# Residue replacements in a minibinder against PurS

The target was the phosphoribosylformylglycinamidine synthase subunit PurS from Atribacterota.

Target sequence: MRFRGKIVITLKPGVFDPQGVTIKSALHSLGYQETDEVKTGKYFEINLDSNNLDTAQKRLEEMCDQLLANPVIENFHFTVEPSDN

Starting binder sequence: SNISEEQYEEIKERVEEIADIEDIEEALEELEDLAYETKELIGLKQLFVDAQAKILEEAKEKGFDLEKVYTVFINISEIQGEGPIEAALRNQ

Co-folded model of the target and the binder:
């Protein structure tokens, strides 16, 4: 069966985001002075074949744990649903 | 691609040594350097995660600058995300 996972990876609360700080500075330079905080994250869409939804969820969690996220500094969450292709 | 058991054990031993370094700034520098040196190898993630967790706990106990800690951990995440992709592209 075909499945689509939609994965959001964000920094844990309180984790310093150097890229977010740099982007905030750039936005201020472009005239967007109202910007207070910029937080960056990652987004992935992964299509996979699996026997069932529960197996697809387990494999996506493994992908996040093994590659996509650093659990010391990041949270991840994902949805997975059957897809046509 | 996959690393040998011998190579894995050598890296594990080094990671554990780094996690035991008393000077937090030195531990951070050594861990980031090792992440860069091993960036194209897969299967090391959990070793680095365990070391990071240990260093973070010690940094909190000592009142070390956590912004420096998190900056290094973010750099390590980027190195470990990019390295396997770079290796895969070179094998094409």
């Amino acid at each position: 069966m075909r499945f689509r996972g939609k994965i959001v990876i964000t920094l844990k609360p309180g984790v310093f985001d150097p890229q977010g700080v740099t982007i905030k500075s750039a936005l201020h330079s472009l005239g967007y002075q109202e910007t207070d905080e910029v937080k960056t994250g990652k987004y992935f869409e992964i299509n996979l074949d699996s026997n069932n939804l529960d197996t697809a969820q387990k494999r996506l969690e493994e992908m996040c744990d093994q590659l996509l996220a650093n659990p010391v500094i990041e949270n991840f969450h994902f949805t997975v649903e059957p897809s046509d292709n | 691609s996959n690393i040998s058991e011998e190579q894995y054990e050598e890296i594990k031993e080094r990671v554990e040594e780094i996690a035991d370094i008393e000077d937090i700034e030195e531990a951070l520098e050594e861990l980031e350097d090792l992440a860069y040196e091993t960036k194209e190898l897969i299967g090391l993630k959990q070793l680095f995660v365990d070391a990071q967790a240990k260093i973070l706990e010690e940094a909190k106990e000592k009142g070390f600058d956590l912004e420096k800690v998190y900056t290094v951990f973010i750099n390590i995440s980027e190195i470990q995300g990019e390295g396997p992709i770079e290796a895969a592209l070179r094998n094409q």

All structures and effects described here were predicted by computation, and no binding was measured.

## L56W

The first mutant, L56W in helix 3 of the binder, was predicted to bind far worse than the starting design. L56 had only grazed the target's V72, and with tryptophan there the binder could not be placed reliably. The indole was perhaps too large for this spot, and the starting design remained the current lead.

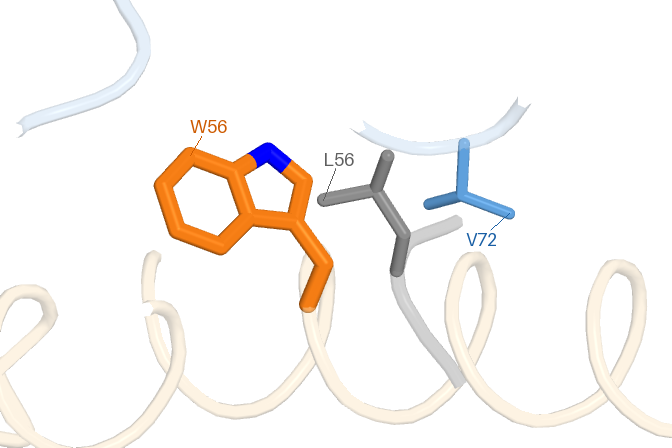
L56W beside target V72, with the old side chain in gray, the new one in orange and the target in blue. Throughout, dashed lines are the polar contacts of just the one model drawn; the discussion ignores those that don't recur across predictions.

## S77Q

With S77Q, in helix 4, the modelled interaction got stronger. Serine had hydrogen-bonded to target N70, whereas glutamine bonded to the target backbone at L67 and N70 and lay against A69 and N70. Its longer reach apparently outweighed the loss of a bond from binder K45 to the target's L67 backbone. This mutant became the current lead.

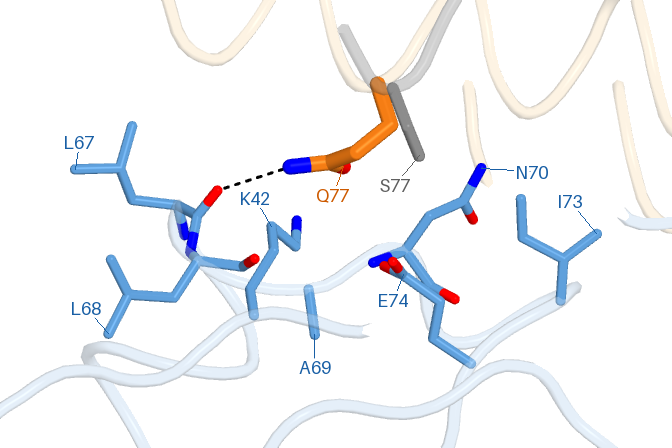
S77Q among target residues including L67, L68, A69 and N70.

## Y70E

Y70E, also in helix 4, gave a predicted gain. Tyrosine had rested on the target's V15, F16 and I73. Glutamate gave up I73 but kept the other two and added a hydrogen bond to the F16 backbone, suggesting that this loop offered a backbone NH to a suitable acceptor. The replacement was carried forward with S77Q.

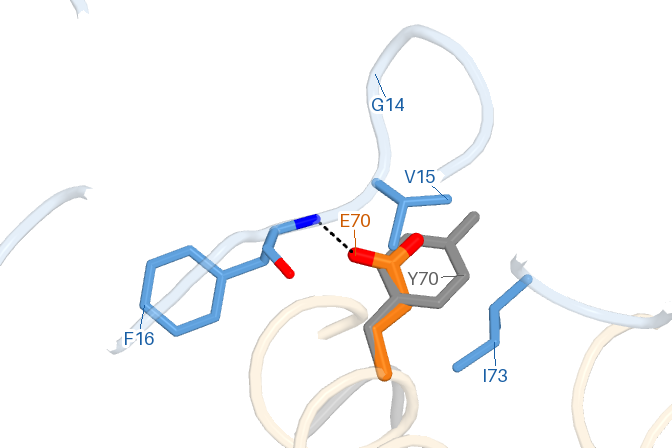
Y70E with target G14, V15, F16 and I73.

## Q77D

The Q77D mutant was a much poorer predicted binder. In the current lead, glutamine bonded to the target backbone at L67, L68 and N70. The shorter aspartate engaged only N70 and put a negative charge near target E74, while binder F73 lost its backbone bond to target N70. Lost hydrogen bonds and repulsion probably both contributed, and Q77 stayed.

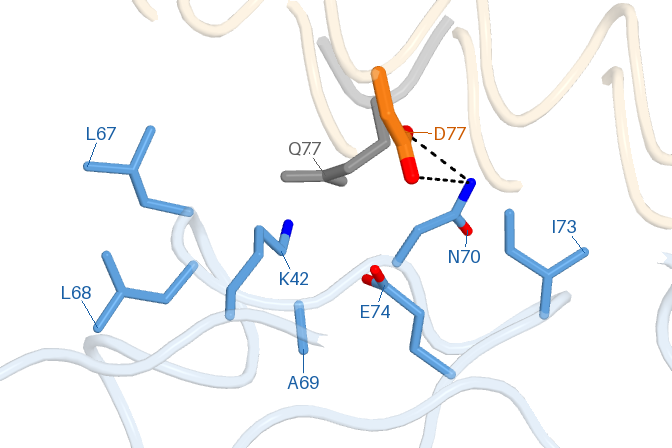
Q77D near the target's L67 to N70 stretch and E74.

## F73V

A large predicted loss followed F73V in helix 4. The phenylalanine had covered target V72 and I73 while its backbone bonded to target N70. The valine mutant gave no dependable model of the complex, plausibly because a short, branched side chain could not span that hydrophobic patch.

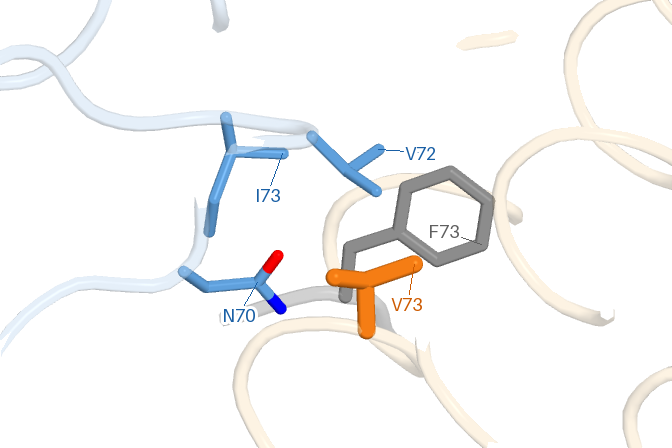
F73V opposite target N70, V72 and I73.

## E70D

Shortening the binder's acidic side chain with E70D left predicted binding essentially unchanged. Aspartate kept the contacts with target V15 and F16, including the backbone hydrogen bond, and binder K45 picked up a contact with target Q66. Either carboxylate seemed able to serve this loop, and the current lead kept E70.

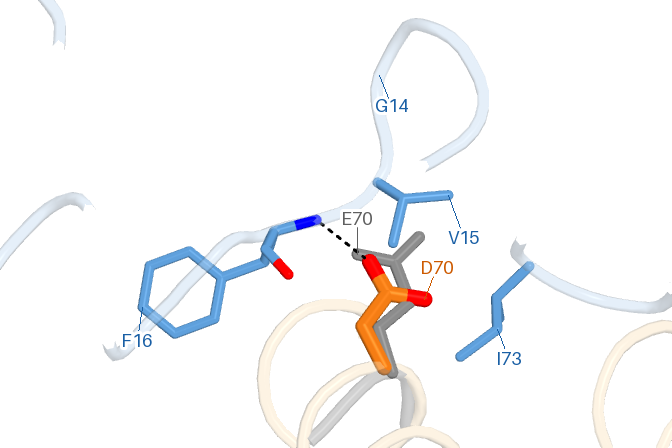
E70D alongside target G14, V15, F16 and I73.

## A53D

A53D, in helix 3, was expected to make a much weaker binder. Alanine had made only glancing contact with target V72, and the aspartate mutant had no well-defined binding position. A charge beside that nonpolar side chain may have been costly to strip of water. The replacement was dropped.

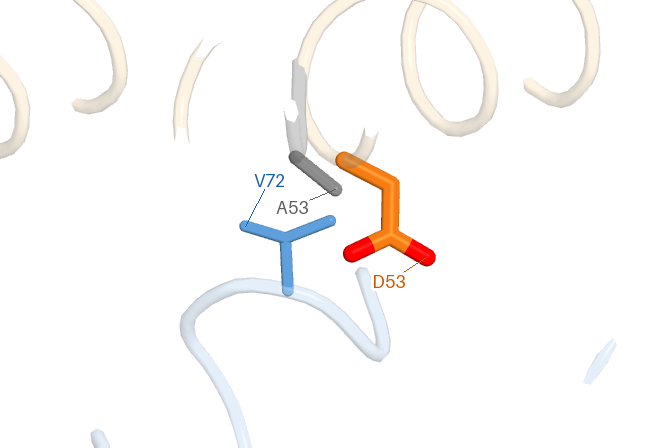
A53D next to target V72.

## A53N

The neutral replacement A53N also weakened the modelled interaction sharply, and alanine was retained. Again the binder could not be positioned with confidence, so charge alone was unlikely to explain the aspartate result. The space beside target V72 more likely needed something small or nonpolar, although these mutants could not separate size from polarity.

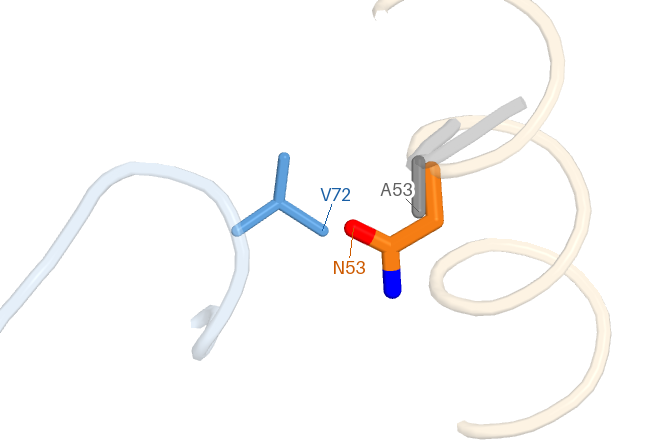
A53N with the target's V72.

## K45F

With K45F in helix 3, the design was predicted to bind far worse than the current lead. Lysine had donated a hydrogen bond to the backbone of target A69, which a phenyl ring cannot do. No reliable complex emerged, perhaps because that bond was missing or because the rigid ring fitted poorly.

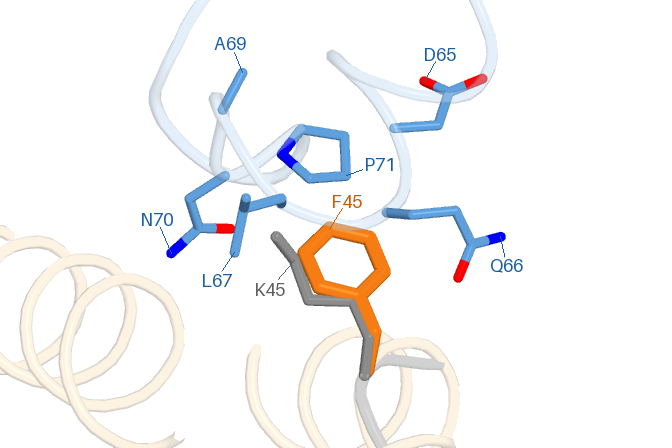
K45F overlaid on the earlier design's pose, with target residues including Q66, L67 and A69.

## Q80K

Q80K, in helix 4, produced a predicted loss and was not kept. Glutamine and lysine each only brushed target L67, so the contacts did not explain the difference.

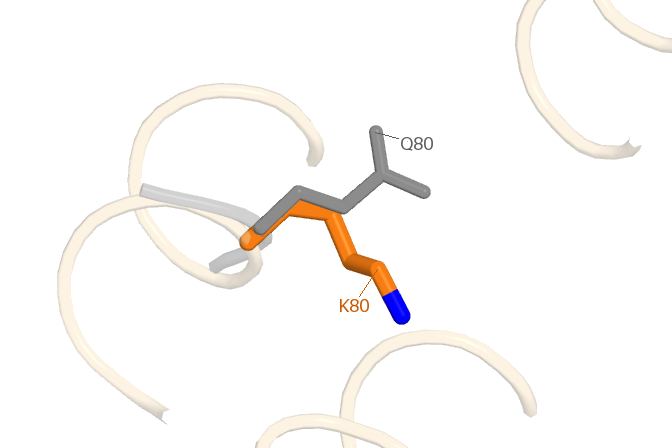
Q80K, with no target residue near enough to be drawn.

## G81L

The G81L mutant, altered in helix 4, was a better predicted binder. Glycine had scarcely reached target L67, but leucine settled against both L67 and K42 of the target. Binder E78 also formed a salt bridge with that lysine, and binder K45 touched target Q66, although Q77 lost its bond to the target's N70 backbone.

The added nonpolar contact probably helped, and leucine may also have steadied the helix. G81L joined S77Q and Y70E in the current lead.

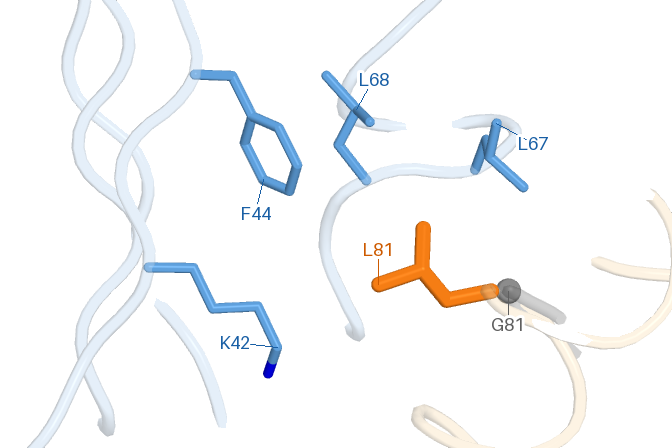
G81L facing target K42, F44, L67 and L68.

## Q80M

Q80M made no appreciable difference to the modelled interaction and was not carried forward. Methionine, like glutamine, hardly met target L67. Elsewhere, binder L81 gained contact with target L68, while the binder's K45 lost target Q66 and its F73 lost the backbone bond to target N70. Position 80 seemed too peripheral to profit from a hydrophobic side chain.

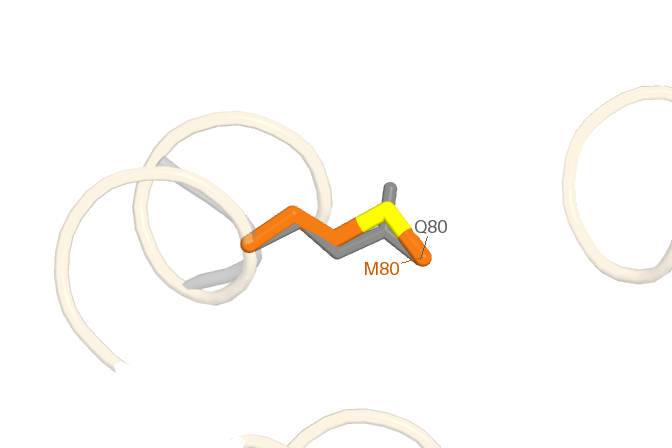
Q80M, with no target residue within drawing range.

## E82S

Predicted binding stayed about level with E82S. Neither glutamate nor serine at this helix 4 position held a consistent contact with the target, though the neighboring L81 gained one with target L68. The charge appeared dispensable, and the current lead was unchanged.

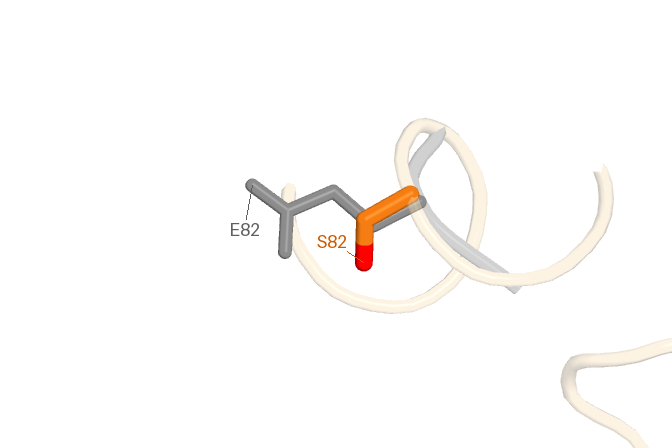
E82S, with no target residue close enough to appear.

## V49W

The modelled interaction got weaker with V49W in helix 3. Valine had sat on target P71, while tryptophan spread across D65, Q66, A69, N70 and P71. Binder K45 gained contact with target L67 but lost its bond to the A69 backbone. The binder's F73 also lost its bond to target N70, and its Q77 no longer lay against A69. The ring seemed to gain surface at the expense of more useful interactions.

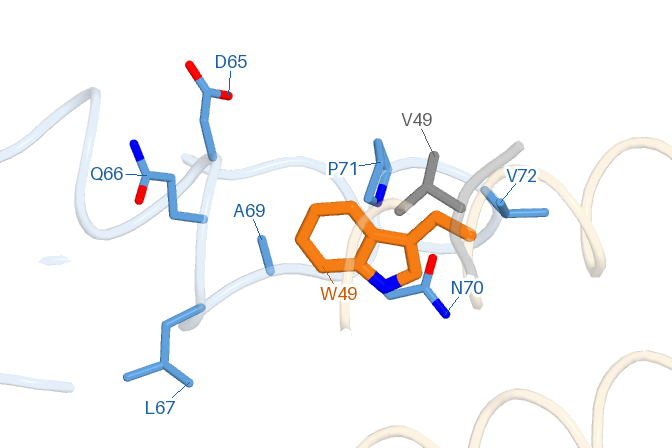
V49W with target residues including D65, Q66, A69, N70 and P71.

## V49F

V49F brought a large predicted loss, and valine stayed. Phenylalanine touched target N70 as well as P71, and binder K45 gained contact with target L67, but the backbone bond from binder F73 to N70 disappeared again. Both aromatics may have disturbed the binder's seating on this loop. Why the smaller ring fared worse was not evident from the contacts.

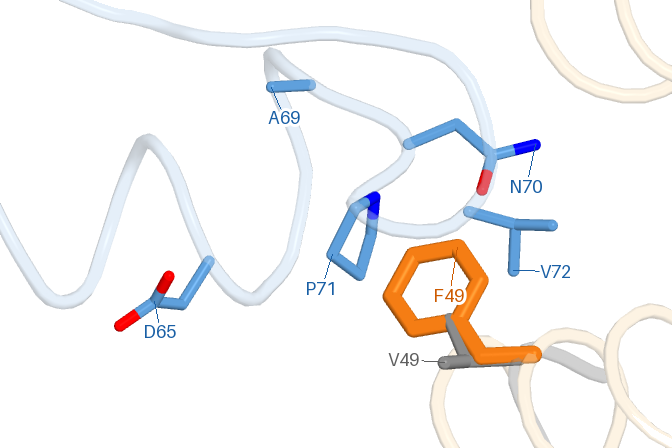
V49F beside target D65, A69, N70, P71 and V72.

## Q77Y

The Q77Y mutant was expected to be a far weaker binder than the current lead. Glutamine had bonded to the target backbone at L67 and L68 while fitting against A69 and N70. With tyrosine, the arrangement of the complex was uncertain. A bulky ring presumably could not reproduce the geometry of the slender amide.

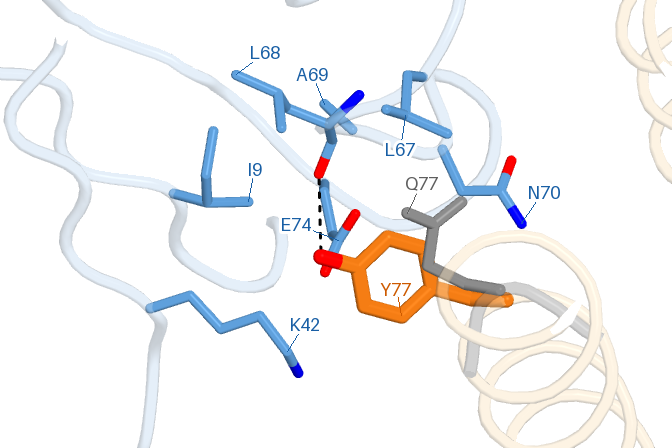
Q77Y amid target residues including K42, L67, L68, A69 and N70.

## L81N

L81N made a much poorer predicted binder. Where leucine had pressed against target K42 and L67, asparagine only skimmed K42, F44, L67 and L68. The salt bridge from binder E78 to target K42 was lost, although Q77 regained its bond to the target's N70 backbone. Since the two side chains are broadly similar in size, leucine's nonpolar character probably mattered.

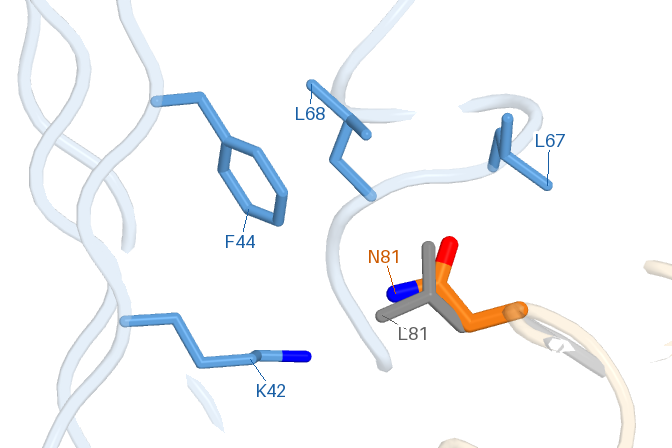
L81N near target K42, F44, L67 and L68.

## F73D

F73D greatly weakened the modelled interaction. It put a carboxylate in place of the ring that had covered target V72 and I73, and no trustworthy placement of the binder resulted. Together with F73V, this suggested that the patch needed a side chain both large and hydrophobic.

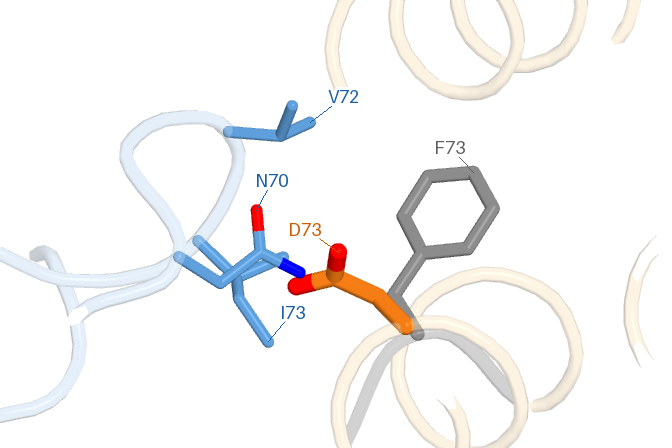
F73D overlaid on the earlier design's pose, with target N70, V72 and I73.

## The final design: Y70E, S77Q and G81L

The best design carried Y70E, S77Q and G81L, all in helix 4. It was predicted to bind far better than the starting design, and its interface was modelled with confidence.

Final binder sequence: SNISEEQYEEIKERVEEIADIEDIEEALEELEDLAYETKELIGLKQLFVDAQAKILEEAKEKGFDLEKVETVFINIQEIQLEGPIEAALRNQ

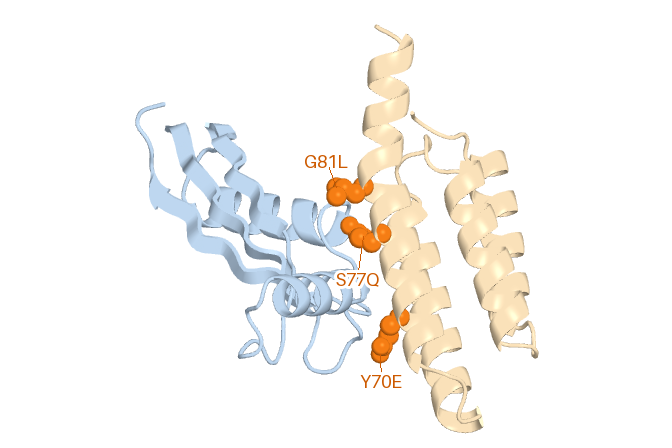
The whole final complex, with the target in pale blue, the binder in pale orange and the side chains changed from the start as orange spheres.

## What the predictions favored against PurS

The predictions favored a binder that hydrogen-bonded to the backbone of the target's loops and covered the nonpolar side chains nearby. On the polar side, that meant glutamine at binder position 77 for target L67 and L68, lysine at 45 for target A69, and glutamate or aspartate at 70 for target F16. On the nonpolar side, it meant phenylalanine at 73 over target V72 and I73, a compact valine at 49 on target P71, and leucine at 81 against target K42 and L67, beside the salt bridge from binder E78.

Other contacts were never tested by replacement: binder Q52 with target N70 and V72, binder E67 with target F16, binder T71 with target P18, and binder I74 with target L11, P18 and I73.

The predictions disfavored aromatic bulk at binder positions 45, 49, 56 and 77, larger polar residues at 53, valine or aspartate at 73, asparagine at 81, and a short acid at 77 near target E74. Nothing tried at binder positions 80 and 82 helped, and lysine at 80 was a predicted loss. Extra contact appeared worthwhile only where it left most of the hydrogen bonding to the target's L67 to N70 stretch intact.